# Interface mutations in a minibinder against a nucleoside-diphosphate-sugar epimerase

The target was a nucleoside-diphosphate-sugar epimerase from Bacillales, possibly a single domain of the protein. Its site comprised helices and adjoining loops rich in lysine and arginine, whose side chains offer positively charged tips and hydrocarbon stems.

Target sequence: MSKKKEIKKLKDHAFADLCLIEKEFQQIVKNTSNKSGTFKWLELLSDYELEEFYGRRRDRKYATLTVELYSLIEQLLKDIYKVIFKSKYRNKSDNNIILDLEEQLGDNLIFKNNTKLLANLRSCIVHEEFSLKAARRKINIKKKNRILFKQLMKDVDLYIENIKLK

Starting 78-residue minibinder: GSSSDDDDDDDDVDPLELALGVTTPEDLERKDAIFDEFYAEFVAEAKANGDGELSADEYSRLFDAAWEAGVRRLAAQR

Backbone model:
């Protein structure tokens, strides 16, 4: 199988993974918060405390999905690295993994789009507070979680689409 | 003083959606589908009017325009 065909197959798998993440996003929008049985200790909370509890749980779901978007790109680039170099990816810098992969792949691939917003948000989530709200506030993003995450999914879709072999 | 009053459910609903009263889970789900259509149309039109290339800033502006158009279309349908 040619390198071009192998890379297309890898991109197709990444798009499939993105579709699964979109389905998870839709579940957050539908507010399906009580899929497990009730916890009796929740009955002890005031209405305000319940709203804060569920609000933090929803925000954690967005944080999780943001990390998953980053991991989707990371895995795609690692797989492409193996196709091009016939070896397993090795980190050469302390920078975020996607940027290091892009730098090492730069002589072989064209990257028309960047992942700077996603990488910054992921870094805040992983290294500081596991919260998309806290991450977006820290880097001064005005969009709320739902619209921001929709934008991140579109950014990832475009990023994958525009990866091309030189 | 504190100005953190929008830390709750406001994280899922932007100010335009609140102002136009399109805030139910069903409204937000339908808006996503409408947005996708507007975004695809706006991107295709912008590429046709130029050389087929869009910058990151142009994609961001088209995203915002499609988001607004989607919210307004949903509000008009209710």
């Amino acid at each position: 199988m040619s390198k071009k065909k192998e890379i297309k197959k890898l991109k197709d798998h990444a798009f499939a993974d993105l579709c699964l993440i979109e389905k998870e996003f839709q579940q957050i929008v539908k507010n399906t918060s009580n899929k497990s049985g009730t916890f009796k200790w929740l009955e002890l909370l005031s209405d305000y405390e319940l709203e804060e509890f569920y609000g933090r749980r929803r925000d954690r779901k967005y944080a999780t999905l943001t990390v998953e978007l980053y991991s989707l790109i990371e895995q795609l680039l690692k797989d492409i690295y193996k196709v091009i170099f016939k070896s397993k990816y090795r980190n050469k810098s302390d920078n975020n993994i996607i940027l290091d992969l892009e730098e090492q792949l730069g002589d072989n691939l064209i990257f028309k789009n960047n992942t700077k917003l996603l990488a910054n948000l992921r870094s805040c989530i992983v290294h500081e507070e596991f919260s998309l709200k806290a991450a977006r506030r820290k880097i001064n993003i005005k969009k709320k979680n739902r619209i921001l995450f929709k934008q991140l999914m579109k950014d990832v879709d475009l990023y994958i689409e525009n990866i091309k072999l030189k | 003083g504190s100005s953190s009053d929008d830390d709750d459910d406001d994280d899922d609903v932007d100010p335009l959606e609140l102002a136009l009263g399109v805030t139910t889970p069903e409204d937000l789900e339908r808006k996503d589908a409408i947005f996708d259509e507007f975004y695809a149309e706006f991107v295709a039109e912008a590429k046709a009017n130029g050389d087929g290339e869009l910058s990151a800033d142009e994609y961001s502006r088209l995203f915002d325009a499609a988001w607004e158009a989607g919210v307004r279309r949903l509000a008009a349908q209710r």

All structures and mutational effects were computed, and none was measured. Each mutant was built on the current lead, initially the starting design, and its mutations were retained only if it became the new lead. Residues belong to the binder unless assigned to the target.

## 1. Leu28Gln/Phe35Arg

Leu28Gln/Phe35Arg had much lower predicted affinity than the starting design. Leu28 had rested against target Arg146, and Phe35 against target Lys150 and Lys154. The mutant could not be placed reliably, plausibly because it lost nonpolar packing and brought a positive charge between lysines.

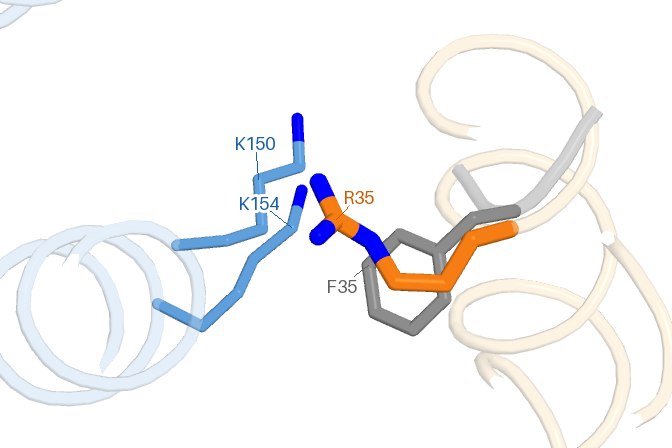
Phe35Arg overlaid on the earlier pose, with the old side chain gray, the new one orange, and target Lys150 and Lys154 blue. Throughout, dashed lines are the polar contacts of just the one model drawn; the discussion ignores those that don't recur across predictions.

## 2. Asp10Tyr/Asp12Glu/Tyr39Phe

Asp10Tyr/Asp12Glu/Tyr39Phe underperformed in silico. Glu12 preserved the loop's bonds to target Arg58 and Tyr62, and Phe39 still met target Lys154. Tyr10 added packing around target Arg56, but neighbouring Asp11 lost target Arg136 and Asn145, suggesting that the larger side chains displaced the loop.

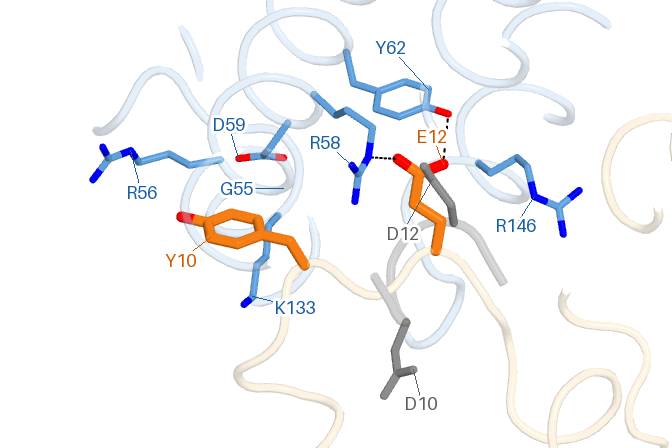
Asp12Glu and Asp10Tyr with target Arg56, Arg58, Tyr62 and Lys133.

## 3. Glu17Tyr/Glu29Thr

Predicted affinity was far lower for Glu17Tyr/Glu29Thr. Glu17 in helix 2 had formed a salt bridge with target Arg146, and Glu29 in helix 3 another with target Lys30. Both disappeared, as did the loop's backbone hydrogen bonds to that arginine, so the damage may have spread beyond the mutated positions.

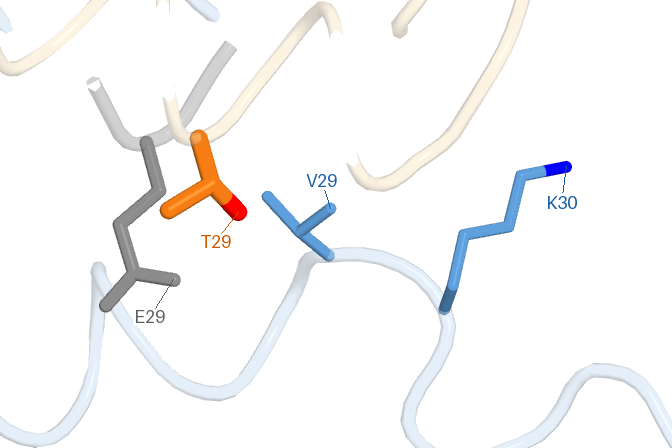
Glu29Thr with target Val29 and Lys30.

## 4. Phe35Tyr/Glu53Asp

Phe35Tyr/Glu53Asp gave lower predicted affinity. The shorter Asp53 retained the salt bridge to target Lys112, whereas Tyr35 kept target Lys150 but lost Lys154. The added hydroxyl may have fitted poorly between the lysine stems, although neither mutation was tested alone.

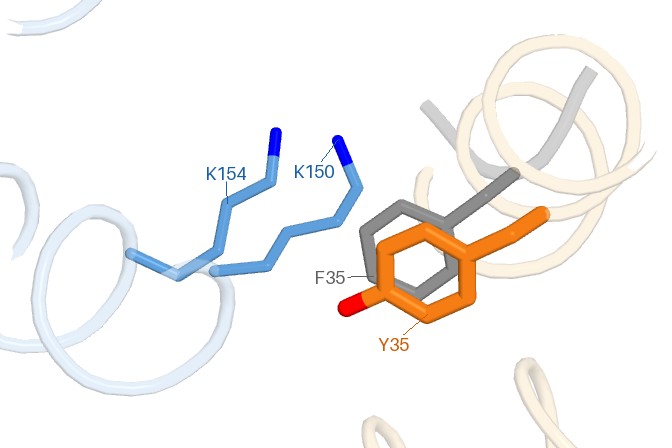
Phe35Tyr with target Lys150 and Lys154.

## 5. Asp7Trp/Pro25Tyr

Asp7Trp/Pro25Tyr left predicted affinity essentially unchanged and was not retained. Helix 1 lost its salt bridge to target Arg137, while Tyr25 settled against target Val29. Glu29 and Asp32 also lost their bridges, so these ion pairs were either dispensable or offset by new contacts.

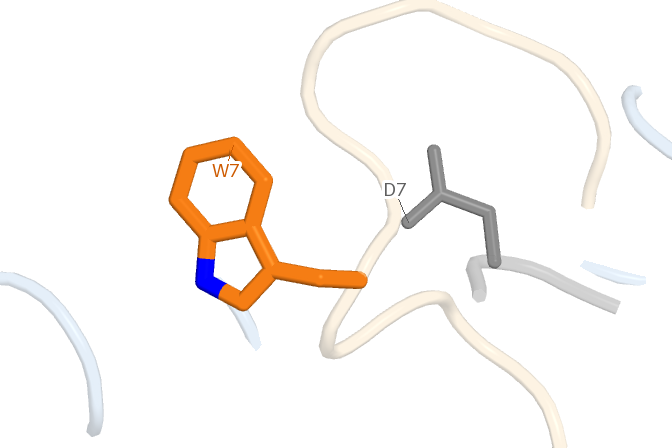
Asp7Trp, with the old binder overlaid on the new pose and no target residue near enough to draw.

## 6. Asp9Asn/Asp64Asn

Asp9Asn/Asp64Asn underperformed severely in silico and yielded no dependable pose. Asp9 had lacked a stable partner, whereas Asp64 in helix 4 had paired with target Lys143. Losing that pair was a likely cause, though removing negative charge could also have weakened general attraction to the basic site.

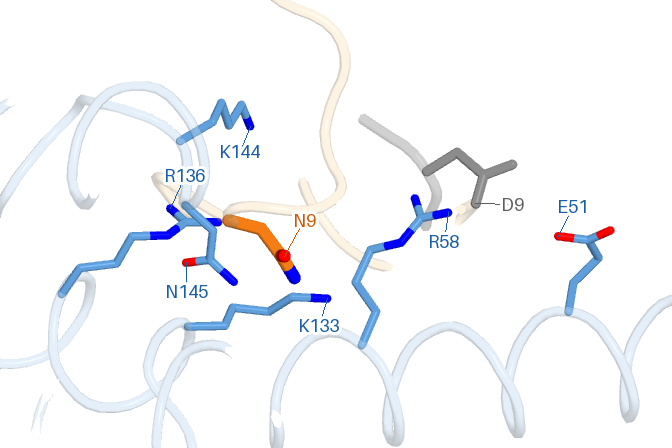
Asp9Asn overlaid on the earlier pose, with target Arg58, Lys133, Arg136 and Lys144.

## 7. Glu29Gln/Tyr59Arg

Glu29Gln/Tyr59Arg had higher predicted affinity and became the current lead. Arg59 in helix 4 maintained packing against target Leu158, reached target Asn113 and formed a salt bridge with target Asp155, using both its long stem and its charge. Gln29 gave up the bridge to target Lys30, while Lys47 gained one to target Glu161. Either mutation could have supplied the benefit.

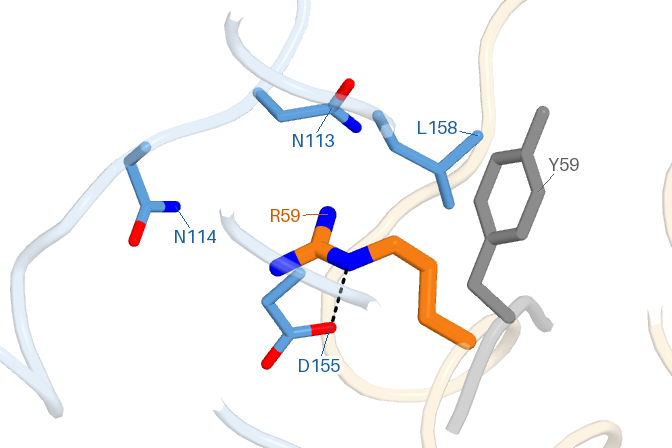
Tyr59Arg with target Asn113, Asp155 and Leu158.

## 8. Asp10Asn/Trp67Glu

Asp10Asn/Trp67Glu roughly matched the current lead in silico and was set aside. Trp67 in helix 4 had covered target Arg146, Ile147 and Lys150. Glu67 instead paired with that lysine, which also exchanged Asp36 for Asp32 as a partner, while Asn10 removed a negative charge near target Glu51. Improved electrostatics may have balanced the lost packing.

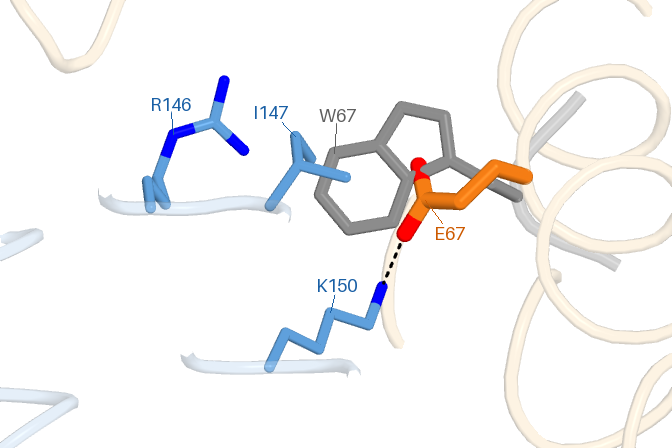
Trp67Glu with target Arg146, Ile147 and Lys150.

## 9. Asp10Pro/Asp32Arg/Phe35Tyr

With Asp10Pro/Asp32Arg/Phe35Tyr, predicted affinity was much lower and the binder's placement uncertain. Asp32 had hydrogen-bonded to target Gln26, and arginine there probably faced repulsion from target Arg146 and Lys150. Proline may also have constrained the loop, and Tyr35 had already appeared in an underperforming mutant.

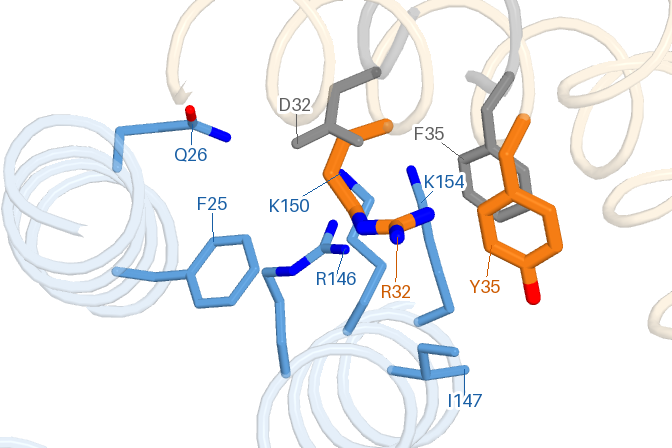
Asp32Arg and Phe35Tyr overlaid on the earlier pose, with target Gln26, Arg146, Lys150 and Lys154.

## 10. Val13Trp/Glu53Gln

Val13Trp/Glu53Gln underperformed by a wide margin in silico, with no reliable complex. Glutamine removed the charge through which Glu53 had paired with target Lys112. Val13 had made no consistent contact, but a bulky tryptophan could still have disturbed its loop.

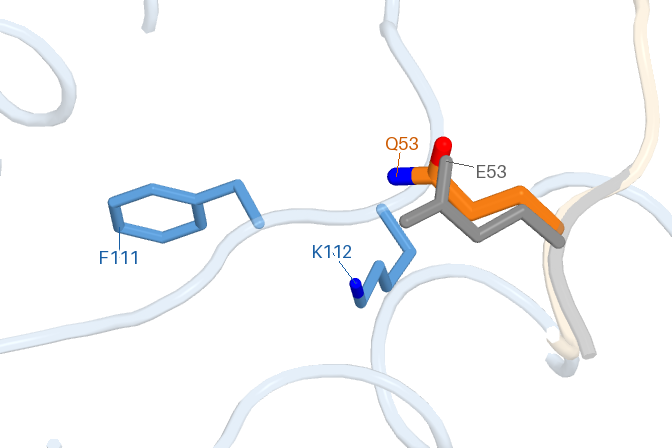
Glu53Gln overlaid on the earlier pose, with target Phe111 and Lys112.

## 11. Ala56Ser/Arg59Tyr/Trp67Glu

Ala56Ser/Arg59Tyr/Trp67Glu outperformed the current lead in silico and replaced it. Ser56 in helix 4 hydrogen-bonded to target Asn114, where alanine had contributed no lasting contact. The restored Tyr59 lay against target Leu158, giving up the bridge to target Asp155, and Glu67 paired with target Lys150 while touching target Ile147. Because Trp67Glu had been part of a neutral mutant, the serine was a plausible contributor, but its effect was not isolated.

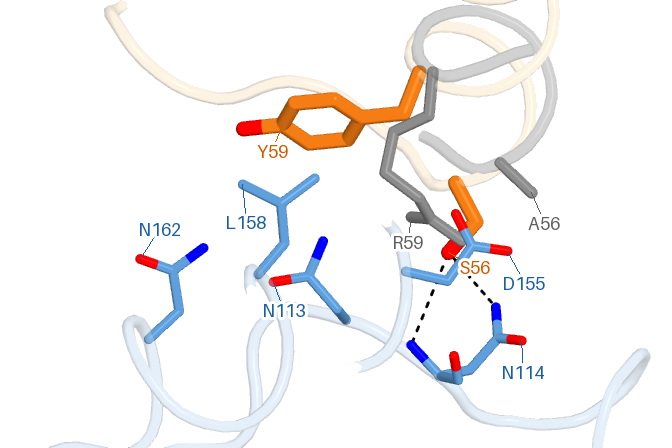
Arg59Tyr and Ala56Ser with target Asn113, Asn114, Asp155 and Leu158.

## 12. Asp8Ser/Gln29Glu

Predicted affinity stayed about level with Asp8Ser/Gln29Glu, which was not carried forward. Asp8 had only grazed target Arg137, and neither glutamine nor glutamate at position 29 engaged the target steadily. Both positions appeared peripheral in this background.

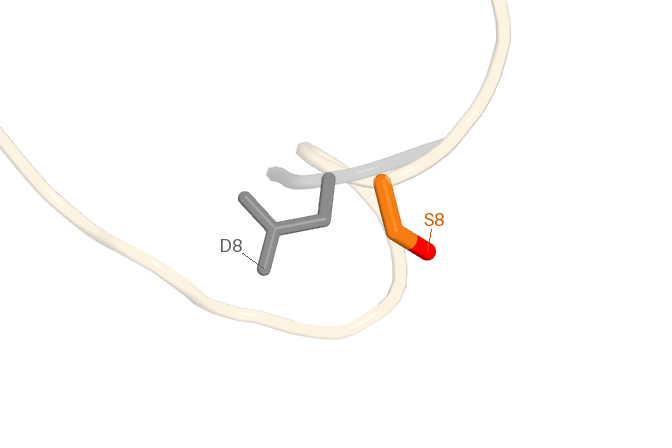
Asp8Ser, with no target residue near enough to draw.

## 13. Glu17Trp/Ser56Asn/Glu67Trp

Glu17Trp/Ser56Asn/Glu67Trp showed far lower predicted affinity. The tryptophans removed salt bridges to target Arg146 and Lys150, and Asn56 bonded to target Asn113 instead of Asn114. Asp32 and Asp36 took up the vacated basic partners, apparently without compensating, while Asp11 lost its hold on target Lys133.

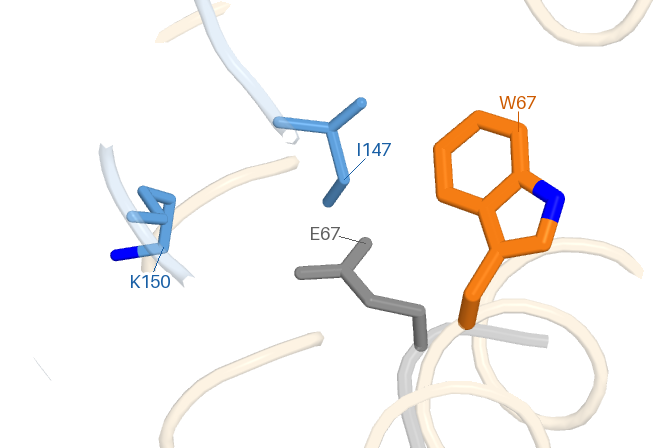
Glu67Trp with target Ile147 and Lys150.

## 14. Glu17Tyr/Leu28Ala/Glu67Lys

Glu17Tyr/Leu28Ala/Glu67Lys strongly underperformed in silico and could not be positioned with confidence. The first two mutations stripped target Arg146 of an acidic partner and a nonpolar support. Lys67 probably turned attraction to target Lys150 into repulsion.

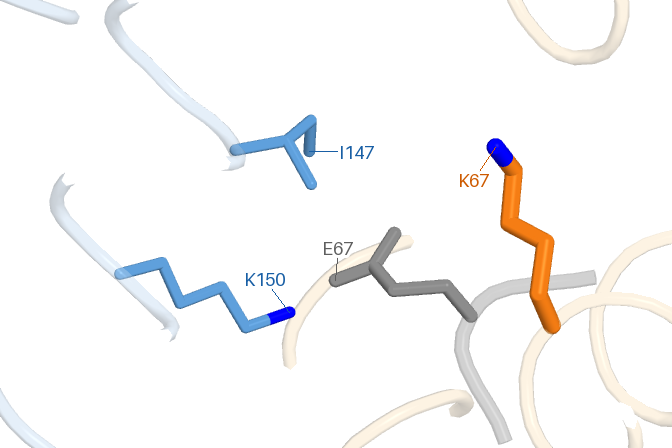
Glu67Lys overlaid on the earlier pose, with target Ile147 and Lys150.

## 15. Asp7Gln/Asp14Ser/Asp64Trp

For Asp7Gln/Asp14Ser/Asp64Trp, predicted affinity was sharply lower. Asp7 and Asp14 had made little or no contact in the current lead, making the lost bridge from Asp64 to target Lys143 the likelier cause. Along the same helix, Ser56 and Ser60 also lost their hydrogen bonds to the target.

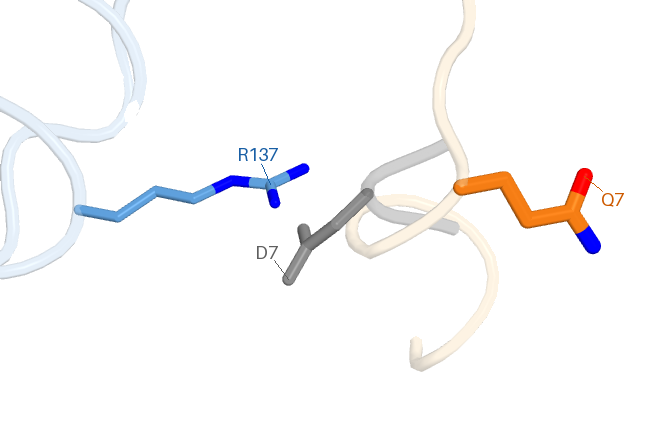
Asp7Gln with target Arg137.

## 16. Glu17Ala/Ser60Phe

Glu17Ala/Ser60Phe greatly underperformed the current lead in silico. Alanine could not pair with target Arg146, and Phe60 traded a hydrogen bond to target Gln151 for glancing contact. Small and large replacements of Glu17 had now fared alike, pointing to lost charge rather than size, although other mutations always accompanied them.

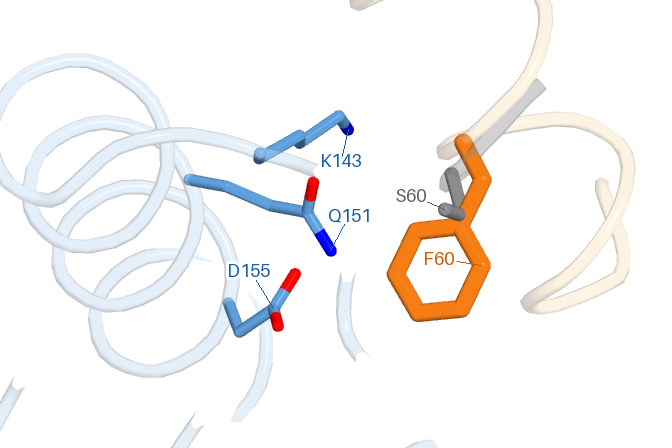
Ser60Phe with target Lys143, Gln151 and Asp155.

## 17. Asp11Glu/Phe63Met/Asp64Glu

Asp11Glu/Phe63Met/Asp64Glu produced much lower predicted affinity and no trustworthy pose. Asp11 had bridged target Lys133 and Arg136, Asp64 had paired with target Lys143, and Phe63 had nestled among target Lys143, Ile147, Lys150, Gln151 and Lys154. Since charge was conserved, acid length or aromatic shape probably mattered.

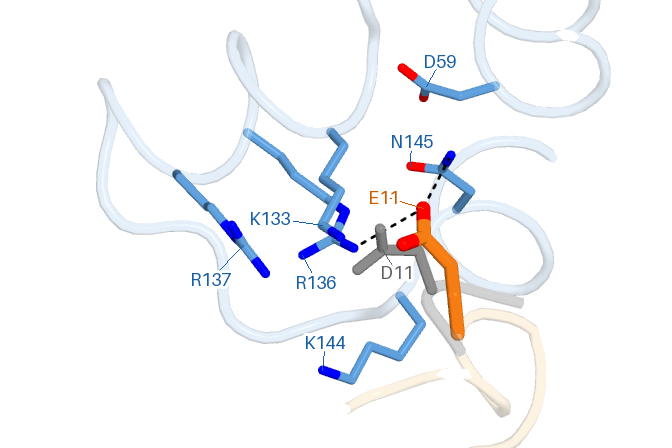
Asp11Glu overlaid on the earlier pose, with target Lys133, Arg136 and Asn145.

## The final design and the target's preferences

Mutant 11 was the best design. It differed from the start by Glu29Gln/Ala56Ser/Trp67Glu, with far higher predicted affinity and a confidently modelled interface.

Final sequence: GSSSDDDDDDDDVDPLELALGVTTPEDLQRKDAIFDEFYAEFVAEAKANGDGELSSDEYSRLFDAAEEAGVRRLAAQR

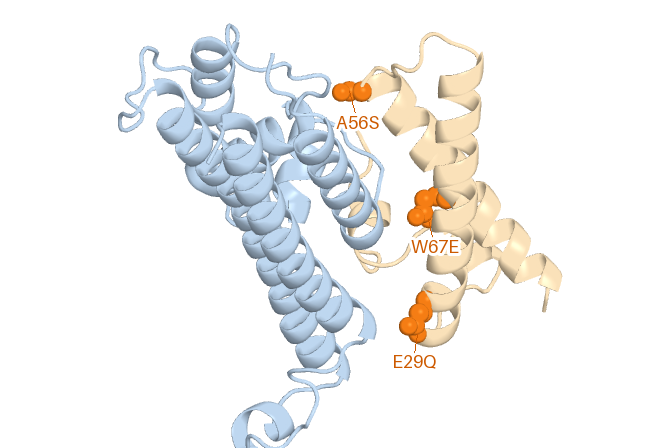
The final complex, with the target pale blue, the binder pale orange and side chains differing from the start as orange spheres.

The predictions favored well-placed acids around an aromatic core. Asp11 engaged target Lys133 and Arg136, while Asp12, Glu17, Glu53, Asp64 and Glu67 paired with target Arg58, Arg146, Lys112, Lys143 and Lys150, respectively. Phe35 and Phe63 lay against target Lys150 and Lys154, and Leu28 supported target Arg146. Small hydrogen-bonding side chains suited positions 56 and 60, whereas position 59 accommodated tyrosine or arginine against target Leu158.

Because mutations always came in groups, individual preferences remained inferences. On that basis, the predictions argued against neutralizing Glu17, Glu53 or Asp64, placing positive charge at positions 32, 35 or 67, or enlarging the two serines. They also favored keeping both core phenylalanines and the existing lengths of the interface acids, since even conservative replacements accompanied lower predicted affinity.